Scientist: The target is YbaB, a nucleoid-associated protein from Mycobacteriaceae. Its site consists of strands flanked by helices, and the binder is a nanobody.

The target sequence is: MSEASQTEDAATVFASLDDHGKRAFCEQELDDIYDGLDKLIQAISGIKVLAEDPDGVIQLTVGCDGRLIKLWIDPGATNRFTHLVLEQKFNQTMRDALDEVARARSEMNASAVNYLPPN

The starting nanobody is: EVQLVESGGGLVQPGGSLRLSCAASGFTLHGLYVIGWVRRAPGKGEELVAYIELDDGSTWYADSVKGRFTISADISKNTAYLQMNSLRVEDTAVYYCARDERGYGDLPEFKYWGQGTLVTVSS

In silico complex, binder last:
């Protein structure tokens, strides 16, 4: 129900409060801001991206800071590809994952208002 | 190319059991993929029901189904399963099998989805 949140704006409510009410209002606003920022930090910190090479022999997961979390290599990969080709596949897959992490972080930052209380 | 096909839905009485299957093609159920089951009841949003991490077999279940549902995967058949026991009327929904591409914390973000299979629980 969004009707209650739209009945009065915050400036009108704040202006009608006495000194104790104004302090409590500000304290609640700060608490809401901190809660929203904490949720945003947790969401960004939780970003994980899975990437796979086109041949499906290398899979990896990269975290929000761009570090490798997990690596999986098909047990039969060395029967199909030389170590140089596998290295190329890993490097390209890693670059693809890093690009996707950057995109995920950008999407999260663009939606940051969703983690902050309304003004 | 990546395809997930669900089967095993149907009509069942409260307290009954069903096993849903999710046949995968275009990839093998191994490595770092996460396979999940999501349900949508008529007029309601999506609920993540369960998922399995294929690398170590770790599972997760929504509180609403914990203890009643079991997710599993059989690599030799390239098929994931959802065993649903002690079914309730509120479990009535279309059940979708899905595979992740990325996630947030412990929750996967699914990119590839099946067409869904209807489960109806009623007397």
């Amino acid at each position: 129900m969004s009707e209650a949140s739209q009945t009065e704006d915050a400036a009108t409510v704040f202006a009608s409060l006495d000194d104790h009410g104004k302090r409590a209002f500000c304290e609640q606003e700060l608490d809401d801001i901190y809660d929203g920022l904490d949720k945003l930090i947790q969401a960004i910190s939780g970003i994980k991206v899975l990437a796979e090479d086109p041949d499906g022999v290398i899979q990896l997961t990269v975290g929000c800071d761009g570090r490798l979390i997990k690596l999986w290599i098909d047990p039969g990969a060395t029967n199909r590809f030389t170590h140089l080709v596998l290295e190329q596949k890993f490097n390209q897959t890693m670059r693809d994952a890093l690009d996707e992490v950057a995109r995920a972080r950008s999407e999260m930052n663009a939606s940051a208002v969703n983690y902050l209380p309304p003004n | 190319e990546v395809q997930l096909v669900e089967s095993g839905g149907g009509l069942v009485q409260p307290g009954g059991s069903l096993r849903l299957s999710c046949a995968a093609s275009g990839f093998t159920l191994h490595g770092l993929y996460v396979i999940g089951w999501v349900r949508r009841a008529p007029g309601k949003g999506e609920e993540l029901v369960a998922y399995i991490e294929l690398d170590d077999g770790s599972t997760w279940y929504a509180d609403s189904v914990k203890g009643r549902f079991t997710i599993s995967a059989d690599i030799s058949k390239n098929t994931a399963y959802l065993q649903m026991n002690s079914l309730r009327v509120e479990d009535t929904a279309v059940y979708y099998c899905a595979r992740d591409e990325r996630g947030y914390g412990d929750l996967p973000e699914f990119k590839y989805w099946g067409q869904g299979t209807l489960v109806t629980v009623s007397s």

How do they meet?

Colleague: All structures and binding outcomes here are predictions from modeled complexes, not measurements. Numbering runs sequentially along each chain, without an antibody scheme.

In the binder's CDR1 loop, H30 rests on target W72, L32 nestles among the strands, and Y33 reaches target E52. In CDR2, E53 and D55 form salt bridges with target K70. CDR3 pairs its backbone with target G46, K48 and L50, while its R102 and Y104 side chains reach a helix.

Scientist: Take Y33→H in the binder. Is predicted binding stronger or weaker?

Colleague: Much weaker. The tyrosine lies against target L50, E52 and Q59 and hydrogen-bonds to E52. Histidine is smaller and may cover that patch less well, but the variant has no reliable pose to inspect. The starting design remains the incumbent, our best so far.

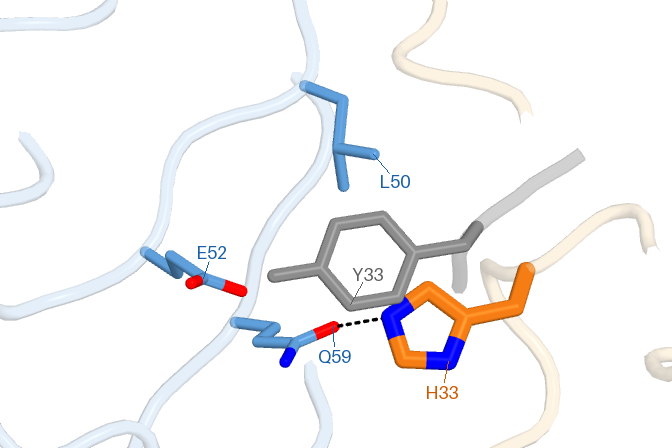
Y33→H beside target L50, E52 and Q59, with the old side chain gray, the new one orange and target residues blue. Only one of the repeated predictions is pictured each time, with dashes for its possible hydrogen bonds; the text goes by what most predictions agree on, which may be fewer bonds.

Scientist: With Y33→L + Y104→W, would the binder be expected to hold on more firmly?

Colleague: No, less firmly. Leucine cannot supply tyrosine's hydrogen bond to target E52, and tryptophan may fit poorly where binder Y104 meets target I47 and M108. The placement is uncertain, and neither mutation can be blamed alone.

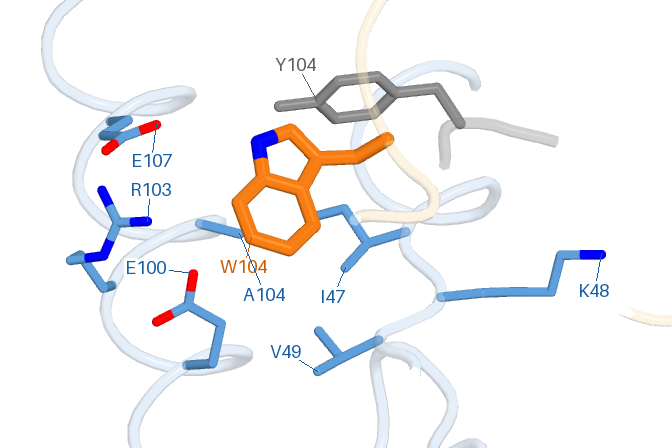
Y104→W near target I47, V49, A104 and E107.

Scientist: Does D100→V, in CDR3, make a better or a worse binder?

Colleague: A better one, by prediction, so it becomes the incumbent. The aspartate only grazes target L50, and valine makes no lasting target contact. Binder D55 now packs against target K70, while hydrogen bonds from the backbones of binder E101 and G105 to target L50 and K48 disappear. These contacts don't explain the gain; valine may suit the loop's own shape.

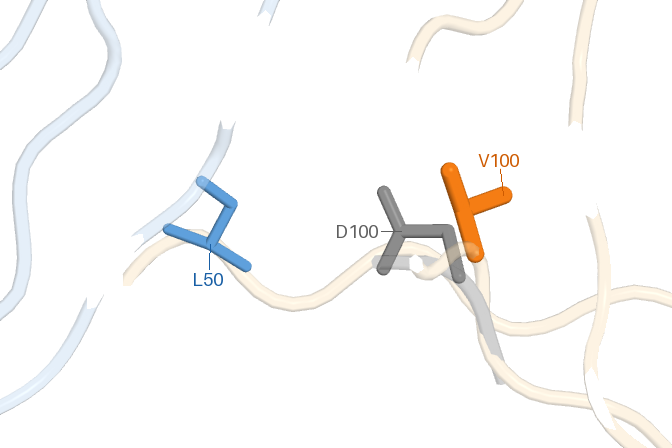
D100→V beside target L50.

Scientist: With V100 in place, is the Y33→H variant stronger than the incumbent?

Colleague: No, it is predicted to be weaker. Histidine hydrogen-bonds to target E52 and Q59 and still leans on Q59, but loses the packing against L50 and E52. Binder D55 also stops packing against target K70. Here, polar bonds apparently don't repay the loss of the larger ring's coverage.

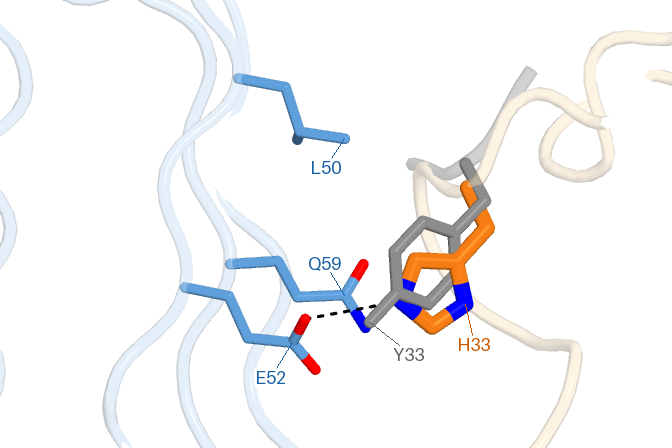
Y33→H with target L50, E52 and Q59.

Scientist: Which word fits binding after H30→G: stronger or weaker?

Colleague: Neither; it is computed to be about equal, and the incumbent stays. The binder gives up histidine's contact with target W72, leaving a glycine that just brushes Q59. Meanwhile, binder Y104 gains contact with target A104. Either that compensates or the histidine contributes little.

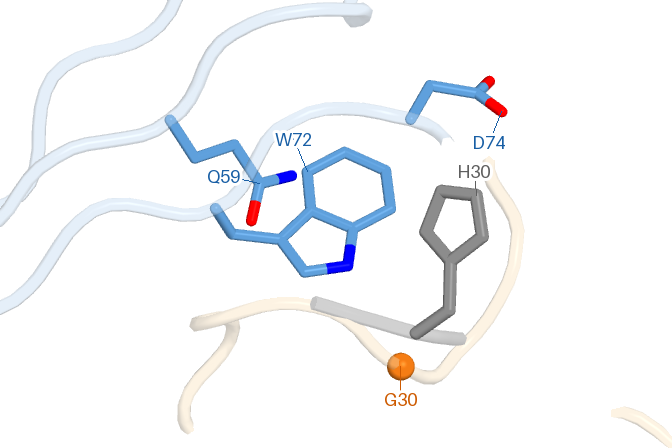
H30→G near target Q59, W72 and D74.

Scientist: Would L32→F give the binder a firmer hold?

Colleague: No, a far looser predicted hold. The leucine sits among target L50, Q59, L60, K70, L71 and W72, with its backbone hydrogen-bonded to Q59. Phenylalanine yields no dependable pose. It is hydrophobic too, so the likely problem is fitting a larger, rigid ring into a snug space.

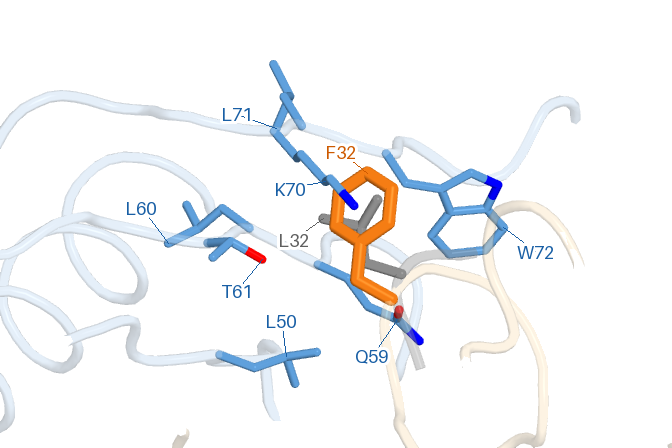
L32→F among target L50, Q59, L60, K70, L71 and W72.

Scientist: How do you assess G103→Q in CDR3, better or worse?

Colleague: Neither; predicted binding stays comparable, so it isn't kept. Both residues bond to target K48 backbone to backbone, which needs no particular side chain. Binder R99 gains a salt bridge to target E52, and binder E101 recovers its backbone bond to target L50, without a clear benefit.

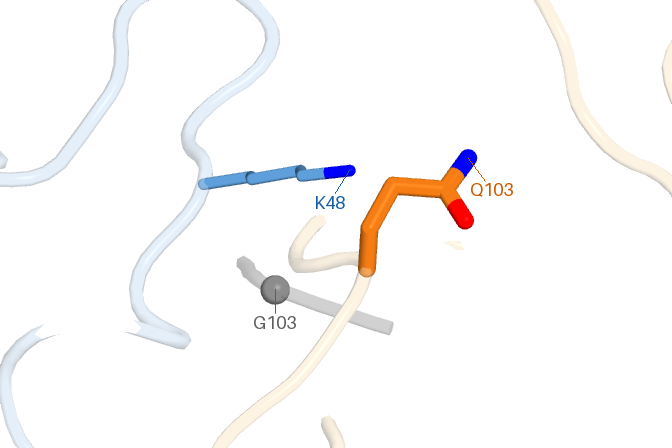
G103→Q beside target K48.

Scientist: Is the G31→L variant, in CDR1, a stronger binder than the incumbent?

Colleague: No, far weaker in the prediction. The glycine only skims target Q59 and W72, and the leucine variant cannot be placed with confidence. Glycine may leave room for the loop to approach, or allow a backbone bend that other residues resist.

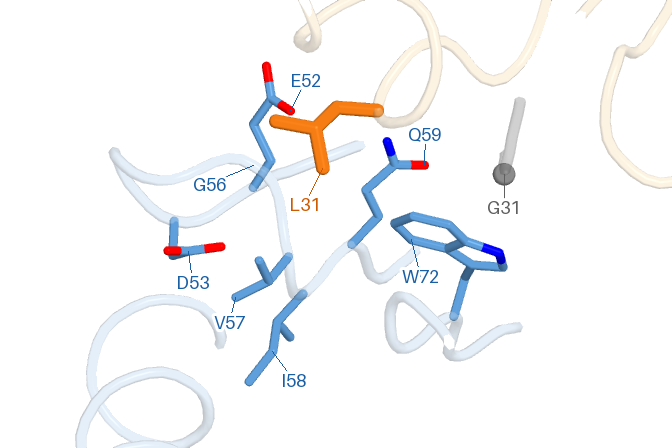
G31→L laid onto the earlier design's pose, near target E52, Q59 and W72.

Scientist: For L107→F in CDR3, would you say stronger or weaker?

Colleague: Neither; modeled binding is about equal, and leucine stays. Neither side chain keeps a steady contact with the target, so the added ring presumably has nothing to grip.

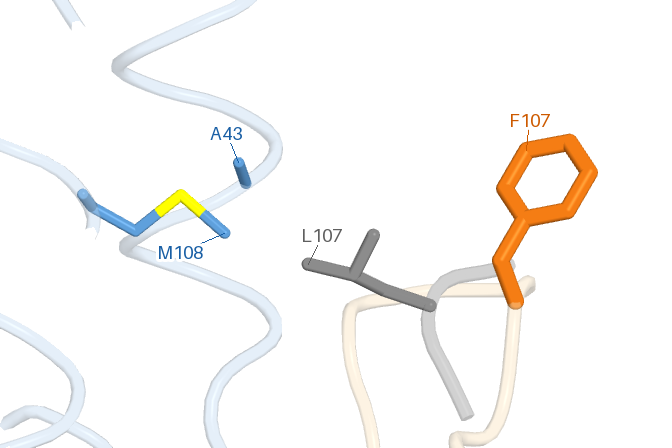
L107→F with target A43 and M108.

Scientist: If the binder carries G103→W, does it hold the target more firmly?

Colleague: Yes, more firmly by prediction, and it joins V100 in the incumbent. Tryptophan keeps the backbone bond to target K48 and adds packing against that residue. Binder E101 regains its backbone bond to target L50, though binder D55 loses its packing on target K70. A broad ring suits lysine's long hydrocarbon stem. Since glutamine also restores the E101 bond without helping, the new packing is the likelier cause.

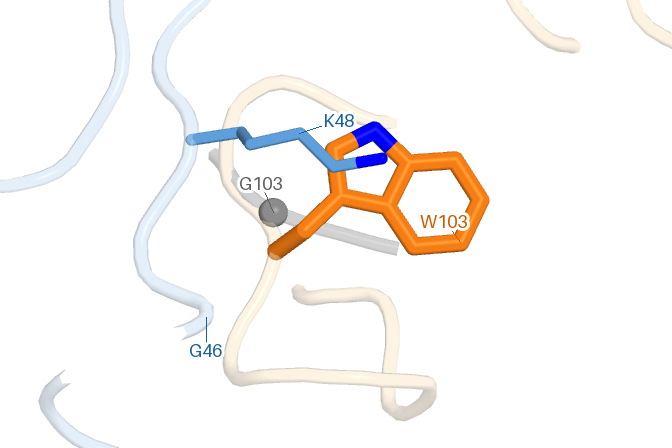
G103→W beside target G46 and K48.

Scientist: Does G31→V turn this into a better or a worse binder?

Colleague: A far worse one, as modeled. No trustworthy pose emerges once valine replaces the glycine next to target Q59 and W72. Valine is smaller than leucine, but it branches close to the backbone, so crowding or a strained loop remains plausible.

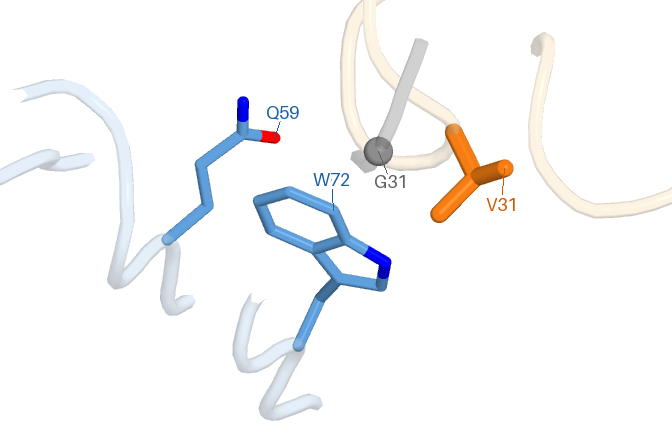
G31→V near target Q59 and W72.

Scientist: Does the R102→P variant bind more strongly than the incumbent?

Colleague: No, predicted binding is weaker. The arginine forms salt bridges with target E100 and E107 and rests on A104, whereas proline makes only glancing contacts. The pose shifts: binder E101 and W103 lose their backbone bonds, and W103 trades packing on target K48 for A104. Binder Y104 and D55 pick up packing on target K48 and K70, respectively. Losing the charge probably hurts, and proline's constrained backbone may also disturb the strand pairing.

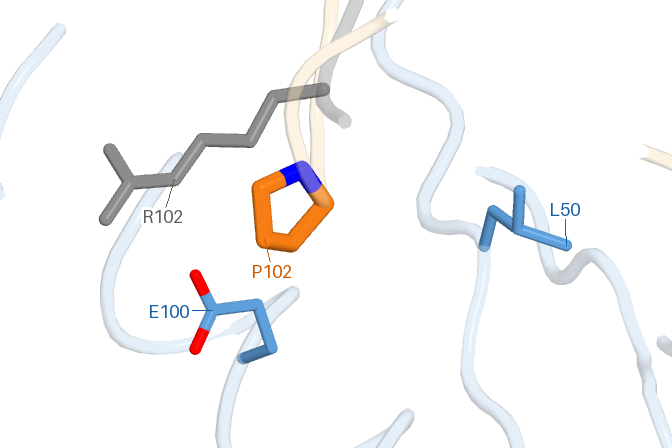
R102→P near target L50 and E100, with the old binder laid onto the new pose.

Scientist: Pick the word for R99→M in CDR3: stronger or weaker?

Colleague: Neither; the prediction is about level, so arginine stays. It only brushes target E52 in the incumbent, and methionine finds no stable contact. Binder E101 loses its backbone bond to target L50, again suggesting that this bond isn't decisive.

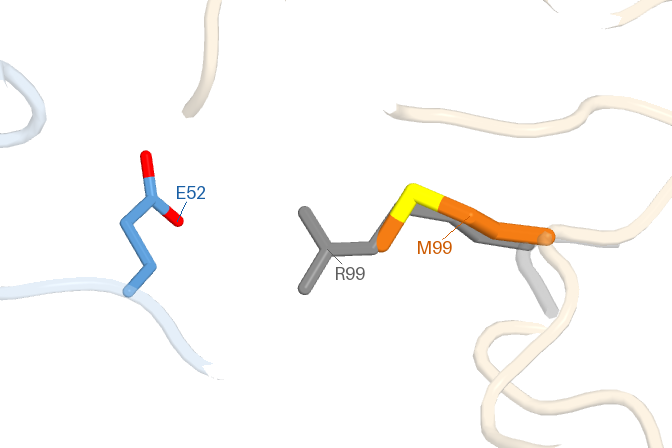
R99→M beside target E52.

Scientist: Would R102→H + Y104→N tighten the hold?

Colleague: No, it is expected to loosen. Histidine rests on target V49 without arginine's salt bridges. Asparagine just grazes target A43, I47 and M108, where tyrosine lies against I47, A104 and M108. Binder Y33 also loses contact with target L50, and binder G105 its backbone bond to target G46, though binder D55 gains packing on target K70. Both charge pairing and hydrophobic coverage shrink, and this step can't separate their costs.

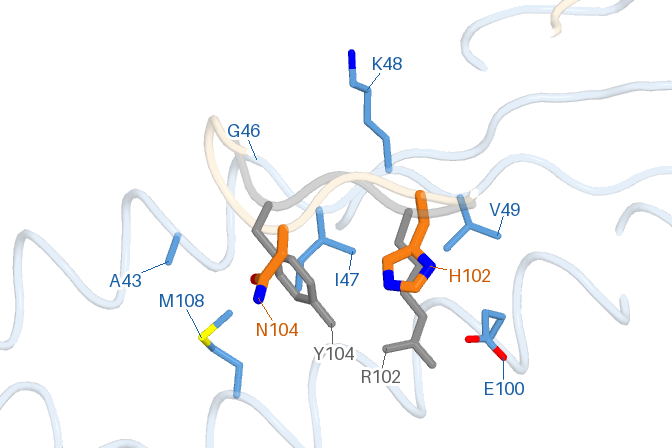
R102→H + Y104→N near target A43, I47, V49, E100 and M108.

Scientist: What is your assessment of G31→Y, better or worse?

Colleague: Far worse, by prediction. An aromatic ring might seem a good partner for target W72, which the glycine scarcely reaches, but no credible pose results. Leucine, valine and tyrosine all fare alike, pointing to a need for glycine's small size or flexibility.

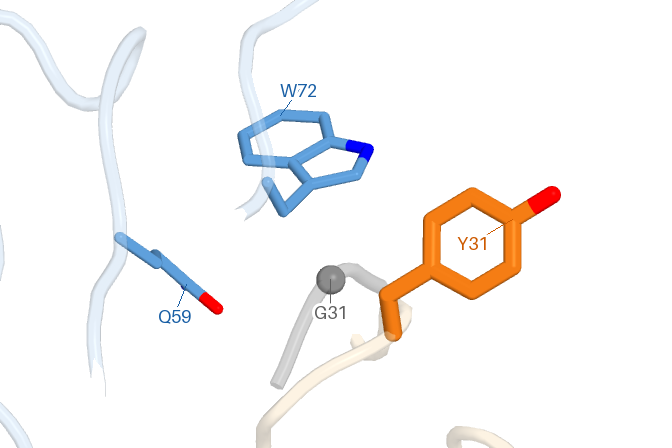
G31→Y near target Q59 and W72.

Scientist: Is the W103→D variant stronger than the incumbent?

Colleague: No, it is computed to be weaker. Aspartate retains both the backbone bond and the packing with target K48, so the contacts alone don't explain it. No salt bridge appears despite the opposite charges. Tryptophan's broad nonpolar surface may simply cover the lysine better.

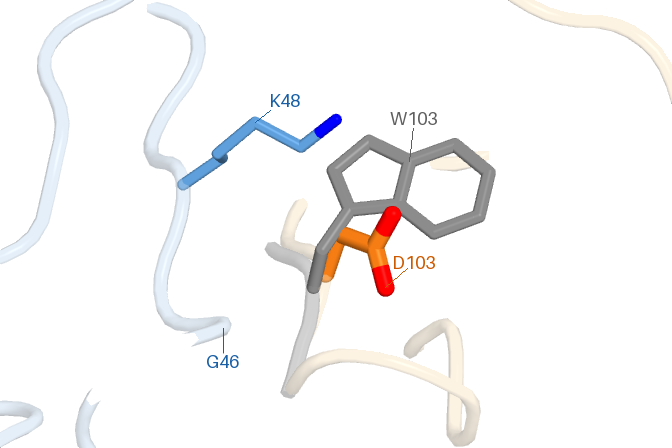
W103→D beside target G46 and K48.

Scientist: And R102→H by itself, stronger or weaker?

Colleague: Weaker, as modeled. Histidine lies against target V49 and E100 and hydrogen-bonds to E100, but the salt bridges to E100 and E107 and the contact with A104 are gone. Being shorter and mostly neutral, it probably serves this acidic patch poorly. So this mutation costs something even with binder Y104 intact.

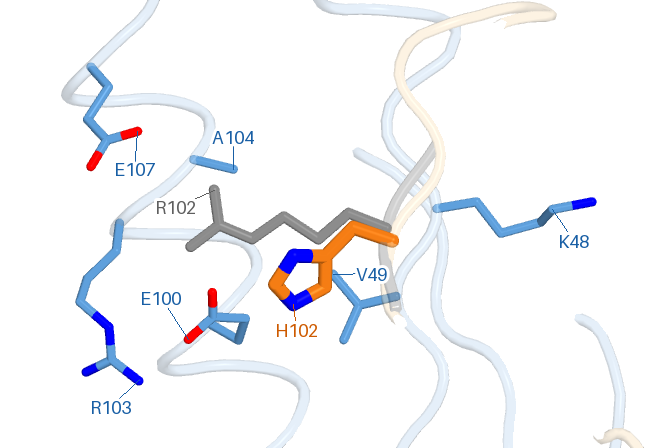
R102→H near target V49, E100, A104 and E107.

Scientist: With H30→G + Y33→H, would the binder hold on more firmly?

Colleague: Yes, the predicted hold is firmer, and both mutations are kept. Binder G30 gives up the contact with target W72 and just skims Q59. Binder H33 keeps a hydrogen bond to target E52 and packing on Q59, but no longer packs against L50 or E52.

Those contacts don't explain the gain. Singly, H30→G is neutral and Y33→H unfavorable, though those comparisons lack binder W103. Glycine may let CDR1 settle around the histidine, or W103 may change the context; neither mutation earns the credit alone.

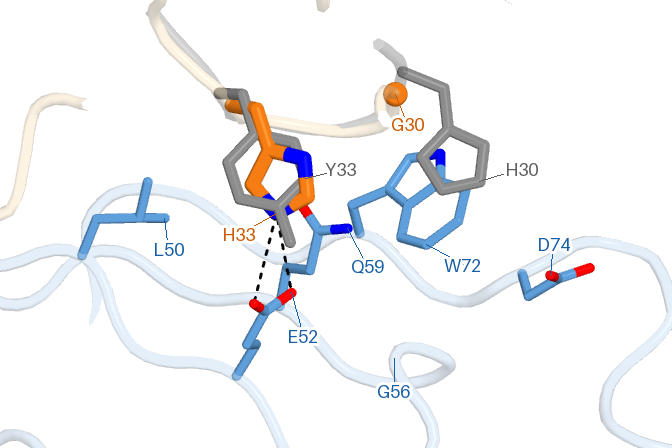
H30→G + Y33→H near target L50, E52, Q59 and W72.

Scientist: Which design ranks best overall?

Colleague: The one carrying H30→G + Y33→H + D100→V + G103→W. Its predicted binding is far better than the start's, with moderate confidence in the modeled interface.

Its sequence is: EVQLVESGGGLVQPGGSLRLSCAASGFTLGGLHVIGWVRRAPGKGEELVAYIELDDGSTWYADSVKGRFTISADISKNTAYLQMNSLRVEDTAVYYCARVERWYGDLPEFKYWGQGTLVTVSS

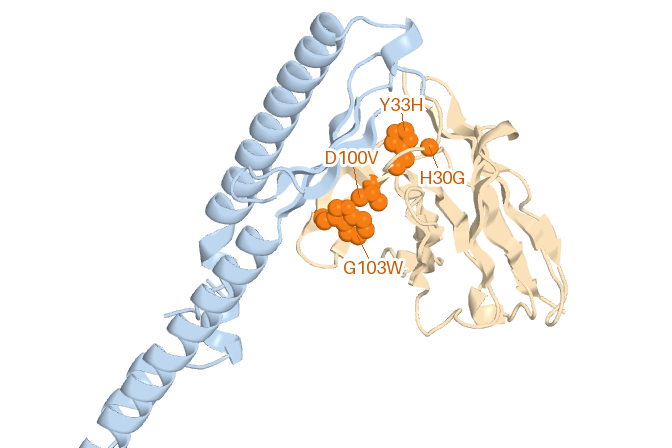
The whole final complex, with the target pale blue, the binder pale orange and side chains that differ from the start as orange spheres.

Scientist: What does this target want from a binder?

Colleague: The predictions favor a CDR3 that pairs its backbone with target G46, K48 and L50. Along it, they favor a long, positive arginine at 102 for target E100 and E107, a broad tryptophan at 103 against target K48, and valine over aspartate at 100. Binder Y104 covers hydrophobic target I47 and M108, although no step isolates its value. In CDR2, acidic E53 and D55 pair with target K70, with no alternatives tested.

In CDR1, the predictions favor glycine at 31, a snug leucine at 32, and a ring at 33 that hydrogen-bonds to target E52. Histidine comes out ahead there only alongside binder G30 and W103. They are indifferent to the substitutions tried at binder 99 and 107, and they argue against bulk at 31, phenylalanine at 32, losing the positive charge at 102, and exchanging the ring at 103 for aspartate.